How can an antibody grip a surface where acidic side chains sit beside hydrophobic loops and exposed backbone? Each polar group it covers loses water and needs a new partner, while the greasy patches need a close fit. This site lies on a bacterial RelE/ParE family toxin from a type II toxin-antitoxin system.

Target sequence: MEVLILKVQFFKSETGVEPVRKWLKDELSAEDRKTIGEDIKTLQEGFPIGMPLVRSLGDGLWELRSAISGKRITRILFCHDDDKLLLLHGFIKKRQATPKKEINIAAKRRQVASN

Starting antibody Fv: VH: QVQLQQSDAELVKPGASVKISCKASGYPFAYFPMHWVKQKPEQGLEWIGYILPKNGDAKYNEKFKGKATLTADKSSSTAYMQLNSLTSEDSAVYFCKMNAFGYWGQGTTLTVSS VL: DIVMTQSQKFMSTSLGNRVSVTCKASQNIGRRLAWFQQKPGQSPKTLIYSASYRNSGVPDRFTGSGSGTDFTLTINNVQSEDLAEYFCQQSRYVPLTFGGGTKLEIK

Predicted starting complex, target first:
């Protein structure tokens, strides 16, 4: 029996779209999805954890940093709510710092989910 | 910063019971499992079980069912492990640990002696 | 139960050398393996989680590798403060299980 106590939930828009799930399917290879899936399981097992896998962005927003093929790093922005980790926004790192645009997308989605 | 502070060492007689505490700070205690681990020099480390403080759900290593009882008090952010019907085989250092690989408490030494 | 085997109970090395501590799982655990360091009289300290991620504050001379059943903790440029016992732990399946430990000594 696997040890996964925290639950993972994909943010779902008002129209029923789950942007992180769609991004994983559309933008990443099966092997890279497997890597990210294992990192998500590591979150469920040991959150809160820190660098290199997870960074706090402040205000209850967190960043999962998965190293995938081609020396790329994906970022999944998420929050913790009760016994759940809510996956808000995913993108591939293009710069060392997380752009404010990406943080704003995640923050808006978190607010929608809390209504 | 996560901190886990365990209760002091215990010296007890065979047949007695003991309750070891683990007070947590620096994270949302209720939502993360608290694990307990037994260490004897010749036996190494053994996982006892975990408790999720939010709802009191616990999972136990089969070896420790009936021996250990895990509880938690959300209002004081404290997890407890009670060990019953103590024998010399229960003499060990006991650790609480946040999550499967997270932070460790400092350990509580239990000595069972007549 | 998943048996975690550390085949070397003791390892001897000299300061500055490279050492490798191995851990084998009795069945596939993916990358859900952690390495702990324990010095005498102290609680364990988490070095590596998820097979290869270095925990905060752990020197970069510690590296973890492997997946599935075979895992390695490598210590480069061994320092005196690295003299400790090293344990692996799988966290994929209940009950969680630990390796028997490997004590690192300086000769």
């Amino acid at each position: 029996m696997e040890v996964l106590i925290l639950k993972v939930q994909f943010f779902k828009s008002e129209t029923g779209v789950e942007p992180v799930r769609k991004w994983l399917k559309d933008e990443l290879s099966a092997e890279d999805r497997k890597t990210i899936g294992e990192d998500i399981k590591t979150l469920q097992e040991g959150f809160p954890i820190g660098m290199p896998l997870v960074r706090s962005l402040g205000d209850g927003l967190w960043e999962l940093r998965s190293a995938i093929s081609g020396k790329r790093i994906t970022r999944i922005l998420f929050c913790h709510d009760d016994d759940k980790l809510l996956l808000l926004h995913g993108f591939i790192k293009k710069r060392q710092a997380t752009p404010k645009k990406e943080i704003n997308i995640a923050a808006k989605r978190r607010q929608v989910a809390s209504n | 910063q996560v901190q886990l502070q365990q209760s002091d060492a215990e010296l007890v007689k065979p047949g007695a019971s003991v309750k070891i505490s683990c007070k947590a700070s620096g994270y949302p205690f209720a939502y993360f499992p608290m694990h307990w681990v037994k260490q004897k020099p010749e036996q190494g480390l053994e996982w006892i079980g975990y408790i999720l403080p939010k709802n009191g759900d616990a999972k136990y290593n089969e070896k420790f069912k009936g021996k250990a009882t895990l509880t938690a008090d959300k209002s004081s952010s404290t997890a407890y492990m009670q060990l019953n019907s103590l024998t010399s085989e229960d003499s060990a250092v006991y650790f609480c640990k946040m999550n499967a690989f997270g932070y460790w408490g400092q350990g509580t030494t239990l000595t069972v002696s007549s | 139960d998943i048996v975690m085997t550390q085949s070397q109970k003791f390892m001897s090395t000299s300061l500055g050398n490279r050492v490798s501590v191995t851990c084998k799982a009795s069945q596939n655990i993916g990358r859900r393996l952690a390495w702990f360091q324990q010095k005498p009289g102290q609680s364990p300290k988490t070095l590596i989680y998820s097979a290869s991620y270095r925990n905060s504050g752990v020197p970069d001379r510690f590296t973890g590798s492997g997946s599935g059943t075979d895992f390695t903790l490598t210590i480069n440029n061994v320092q005196s403060e690295d003299l400790a016992e090293y344990f692996c732990q799988q966290s994929r399946y209940v009950p969680l299980t630990f390796g028997g430990g490997t004590k690192l000594e300086i000769k």

All structures and binding outcomes here come from computation, not from measurement. Numbering runs sequentially along each chain. Antibody residues are marked VH or VL, and unmarked residues belong to the target. Each round mutates the template, the best design so far, and is judged against it.

## Round 1

Problem: What does VH F101Y + VL Y53R do? VH F101 rests against T42, E45, G46 and I49, while VL Y53 hydrogen-bonds to D39 and touches P52 and L53.

Solution: The pair is predicted to weaken binding and is dropped. No reliable structure emerges, but both mutations add polarity where rings make close contact, which may be costly.

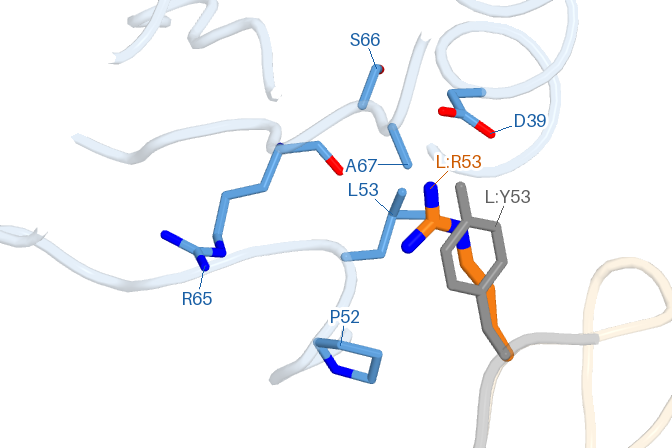
VL Y53R overlaid on the template's pose, with the old side chain gray, the new one orange and target residues, including D39, P52 and L53, blue. Throughout, dashed lines are the polar contacts of just the one model drawn; the text goes by what most predictions agree on, which may be fewer bonds.

## Round 2

Problem: VL Y49 touches T42 and L53 and hydrogen-bonds to the G50 backbone. VL R92 forms a salt bridge with E2 and a backbone bond with V3. How does VL Y49R + VL R92Y fare?

Solution: Predicted binding weakens, so the template stays. The new pose is uncertain, though losing the aromatic packing or the salt bridge could be responsible.

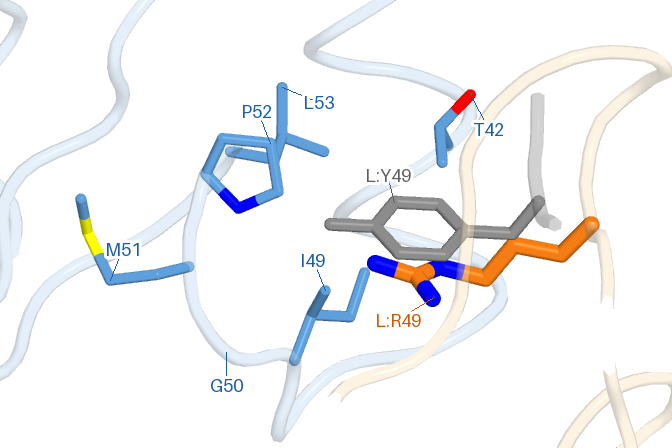
VL Y49R near target T42, G50 and L53.

## Round 3

Problem: What follows from VH Y27R + VH A100T, when VH Y27 only grazes P48 and VH A100 sits against E45?

Solution: This is predicted to strengthen binding and becomes the template. VH T100 keeps the E45 contact and adds a hydrogen bond to its backbone, while VH R27 just brushes W62. The new bond plausibly outweighs packing lost at H80 and P48, though neither mutation is tested alone.

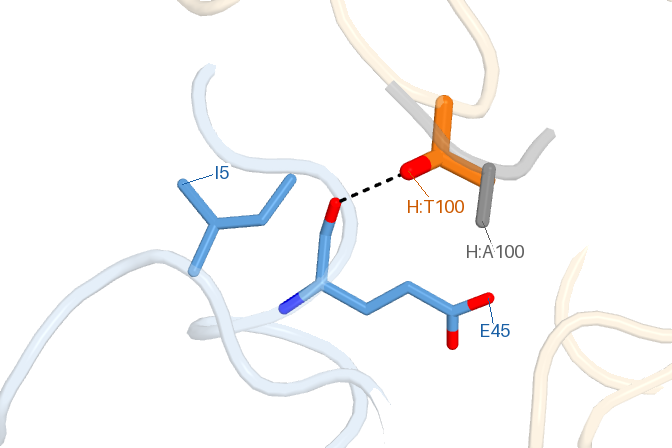
VH A100T beside target I5 and E45.

## Round 4

Problem: VH F32 lies against F47 and P48, and VH F101 against E45, G46 and I49. What happens with VH F32Y + VH F101L?

Solution: Binding is predicted to weaken sharply, and both mutations are discarded. With no dependable pose, a crowded hydroxyl and the loss of a flat ring remain only possible causes.

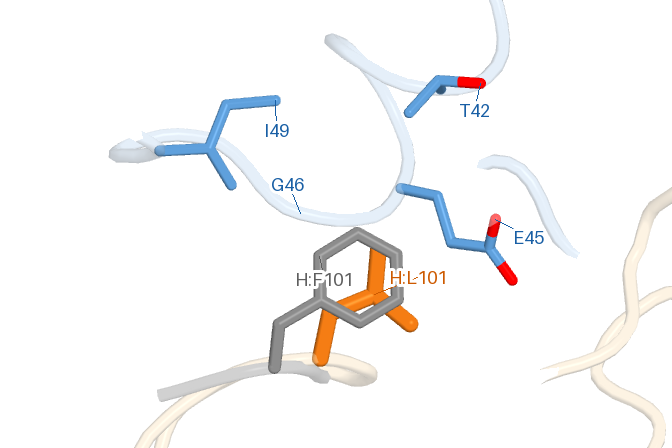
VH F101L with target T42, E45, G46 and I49.

## Round 5

Problem: How does VH Y31F + VH G102T compare? VH Y31 contacts H80 and D82, whereas VH G102 has no lasting contact.

Solution: It is predicted to strengthen binding greatly and is carried forward. VH F31 stays against D82, and VH T102 hydrogen-bonds to the G46 backbone. VH T100 shifts its bond to the E45 side chain, and VH F32 regains H80. Threonine may both anchor and stiffen CDR-H3, but its share of the gain is unknown.

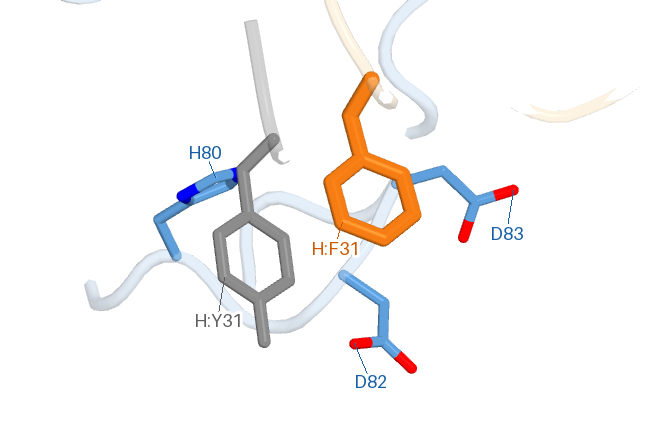
VH Y31F near target H80, D82 and D83.

## Round 6

Problem: VH N99 hydrogen-bonds to the backbone of G46 and F47, and VL Y93 scarcely reaches M1. What comes of VH N99D + VL Y93F?

Solution: The pair is predicted to weaken binding severely and is set aside without a trustworthy pose. Aspartate lacks asparagine's hydrogen-bond donor and would bring negative charge near E45, a likely penalty.

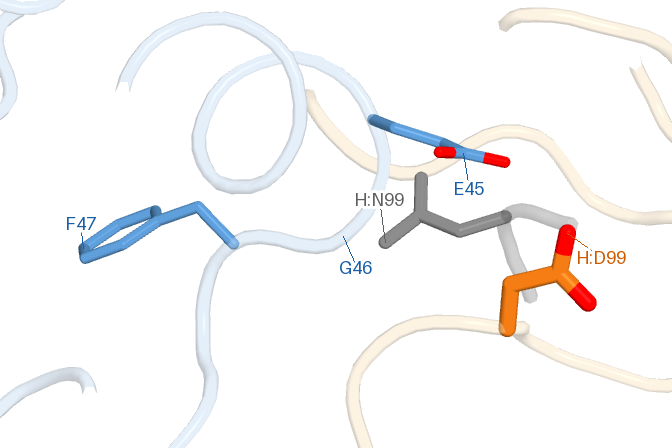
VH N99D overlaid on the template's pose by target E45, G46 and F47.

## Round 7

Problem: What about VH F31L + VH Y103R + VL S91E? VH F31 leans on D82, VH Y103 skims P48, and VL S91 hydrogen-bonds to E45.

Solution: Modelled binding is much weaker, leaving the template unchanged. The new contacts are unresolved, but repulsion between VL E91 and target E45 is a reasonable suspect.

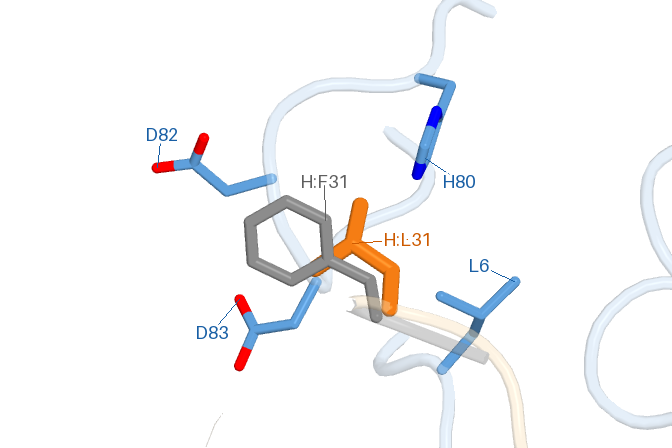
VH F31L placed on the template's pose near target H80 and D82.

## Round 8

Problem: VL R32 forms salt bridges with E2 and E45 and touches L4, while VL Y93 grazes M1. What does VL R32D + VL Y93L change?

Solution: It is predicted to weaken binding greatly and is rejected. No convincing pose results, perhaps because the charge reversal turns attraction to the glutamates into repulsion.

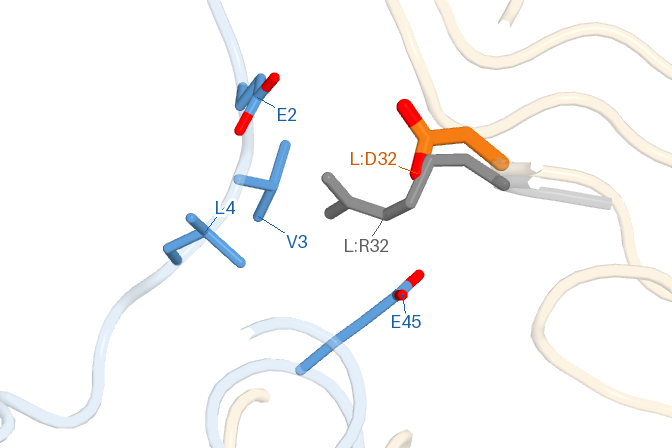
VL R32D overlaid on the template's pose with target E2, L4 and E45.

## Round 9

Problem: How does VH F32Y + VH N99L + VH T100R fare? VH F32 nestles among L6, F47, P48 and H80. VH N99 bonds to the G46 and F47 backbone, and VH T100 to E45.

Solution: A large predicted weakening rules it out, and its pose is unclear. Leucine cannot replace the amide's hydrogen bonds, and arginine may be too bulky despite its complementary charge.

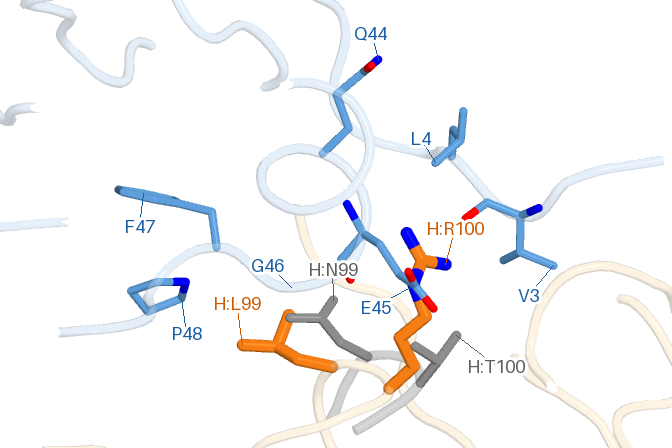
VH N99L + VH T100R placed on the template's pose around target E45, G46 and F47.

## Round 10

Problem: VH R27 now rests on P48, while VH P28 and VL L33 make no stable target contact. What does VH R27Y + VH P28A + VL L33F do?

Solution: The trio is predicted to strengthen binding and becomes the template. VH Y27 and VH A28 merely brush P48 and H80 respectively, and VL F33 stays off the target. VH P33, VH Y50 and VH L52 move from I5 to L4. The loops may settle differently, but the direct contacts do not explain the gain.

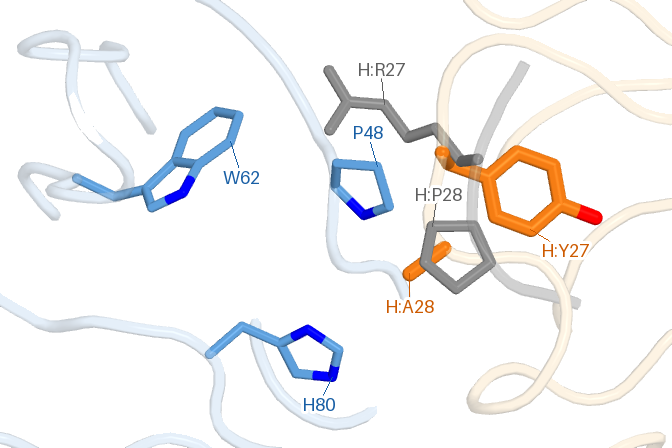
VH R27Y + VH P28A near target P48, W62 and H80.

## Round 11

Problem: What results from VH F101L + VH T102I? VH F101 covers E45, G46 and I49, and VH T102 bonds to the G46 backbone.

Solution: Binding is predicted to weaken, so neither is kept. VH L101 loses I49, and VH I102 makes only glancing contacts. The lost reach and hydroxyl probably cost more than a new bond from VH Y103 to the P48 backbone repays.

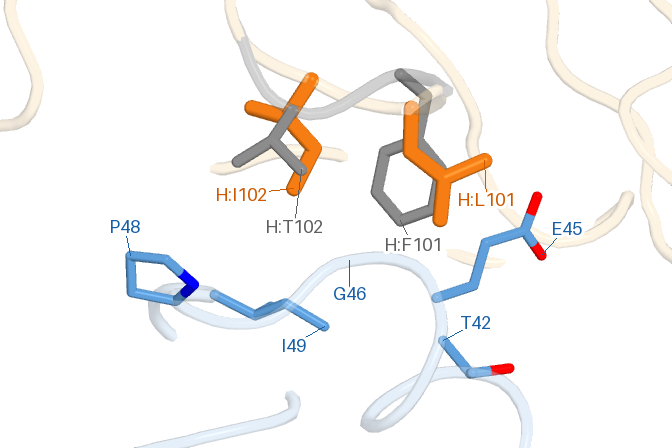
VH F101L + VH T102I beside target E45, G46, P48 and I49.

## Round 12

Problem: VH Y50 touches L4. VL R32 now pairs with E38 and E45, hydrogen-bonds to T42 and lies along K41. What is the effect of VH Y50W + VL R32S?

Solution: Predicted binding weakens markedly, and the template stands. VH W50 contacts I5, while VL S32 manages only a hydrogen bond to E45. As in round 8, losing the positive charge is a likely cause.

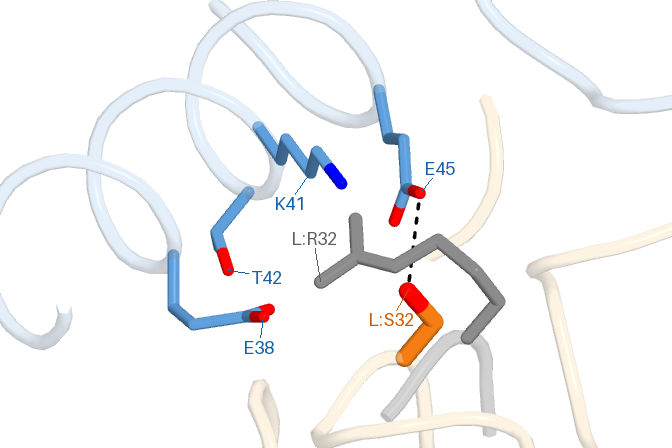
VL R32S with target E38, K41, T42 and E45.

## Round 13

Problem: How does VH N99E + VH T102G compare? Both original residues hydrogen-bond to the G46 backbone, and VH N99 also bonds to that of F47.

Solution: The pair is predicted to weaken binding steeply and is dropped. No pose is credible, but neither replacement has a side-chain donor, which probably loosens the hold on this backbone.

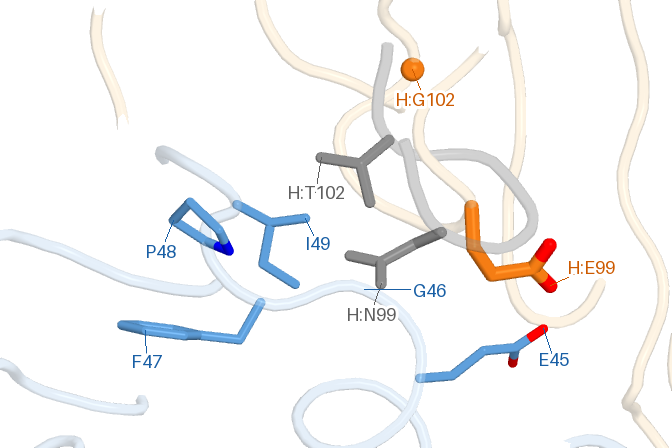
VH N99E + VH T102G overlaid on the template's pose near target E45, G46 and F47.

## Round 14

Problem: VH K54 lightly touches D83, and VL S91 hydrogen-bonds to E45. What happens with VH K54S + VL S91G?

Solution: Computed binding is far weaker, so the template is retained. VH S54 has no steady contact, and VL G91 only grazes V3. E45 loses its bonds from both VL S91 and VH T100, which may leave its covered charge poorly satisfied.

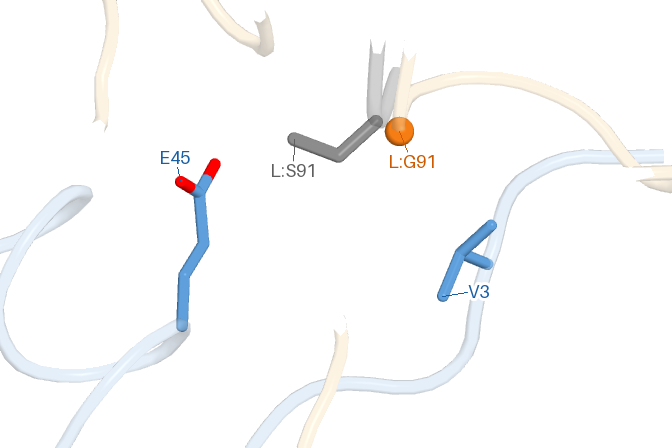
VL S91G beside target V3 and E45.

## Round 15

Problem: What does VH F32I + VL R92N bring? VH F32 contacts L6, F47, P48 and H80, and VL R92 pairs backbone to backbone with V3.

Solution: Predicted binding is essentially unchanged, and the template stays. VH I32 keeps only L6, and VL N92 brushes M1. Shifts elsewhere, including a bond from VH Y50 to the E2 backbone, may compensate.

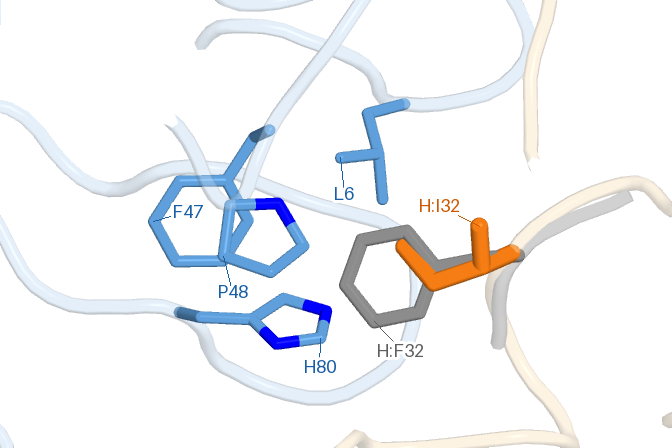
VH F32I among target L6, F47, P48 and H80.

## The resulting design

The best design is the round 10 template, predicted to bind far more strongly than the start. It carries VH P28A + VH Y31F + VH A100T + VH G102T + VL L33F.

Final sequence: VH: QVQLQQSDAELVKPGASVKISCKASGYAFAFFPMHWVKQKPEQGLEWIGYILPKNGDAKYNEKFKGKATLTADKSSSTAYMQLNSLTSEDSAVYFCKMNTFTYWGQGTTLTVSS VL: DIVMTQSQKFMSTSLGNRVSVTCKASQNIGRRFAWFQQKPGQSPKTLIYSASYRNSGVPDRFTGSGSGTDFTLTINNVQSEDLAEYFCQQSRYVPLTFGGGTKLEIK

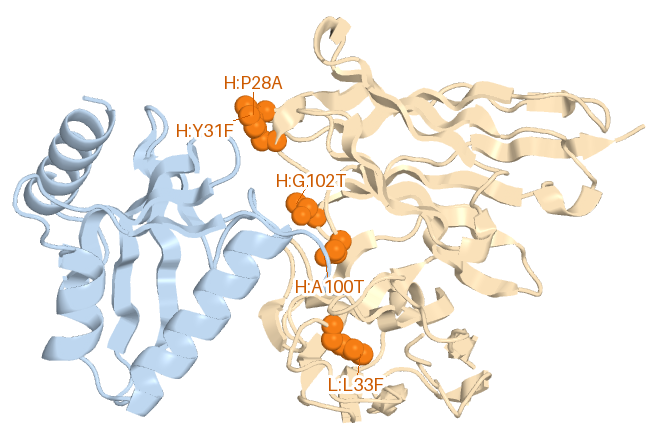
The whole final complex, with the target pale blue, the binder pale orange and side chains that differ from the start as orange spheres.

## What does this target want?

The predictions favor hydrogen-bond donors around E45 and the G46–F47 backbone: an amide at VH 99 and small hydroxyl side chains at VH 100, VH 102 and VL 91. They also favor arginine at VL 32, facing the acidic helix, phenylalanine at VH 101, reaching I49, and tyrosines at VL 49 and VL 53. VH 32 appears to suit a nonpolar side chain, since isoleucine is tolerated while both variants with tyrosine fare badly.

Because mutations always come in groups, these preferences are inferences. They argue against acidic residues near E45, against removing the donors around it, and against trading the interface tyrosines for arginine, even beside an acidic surface.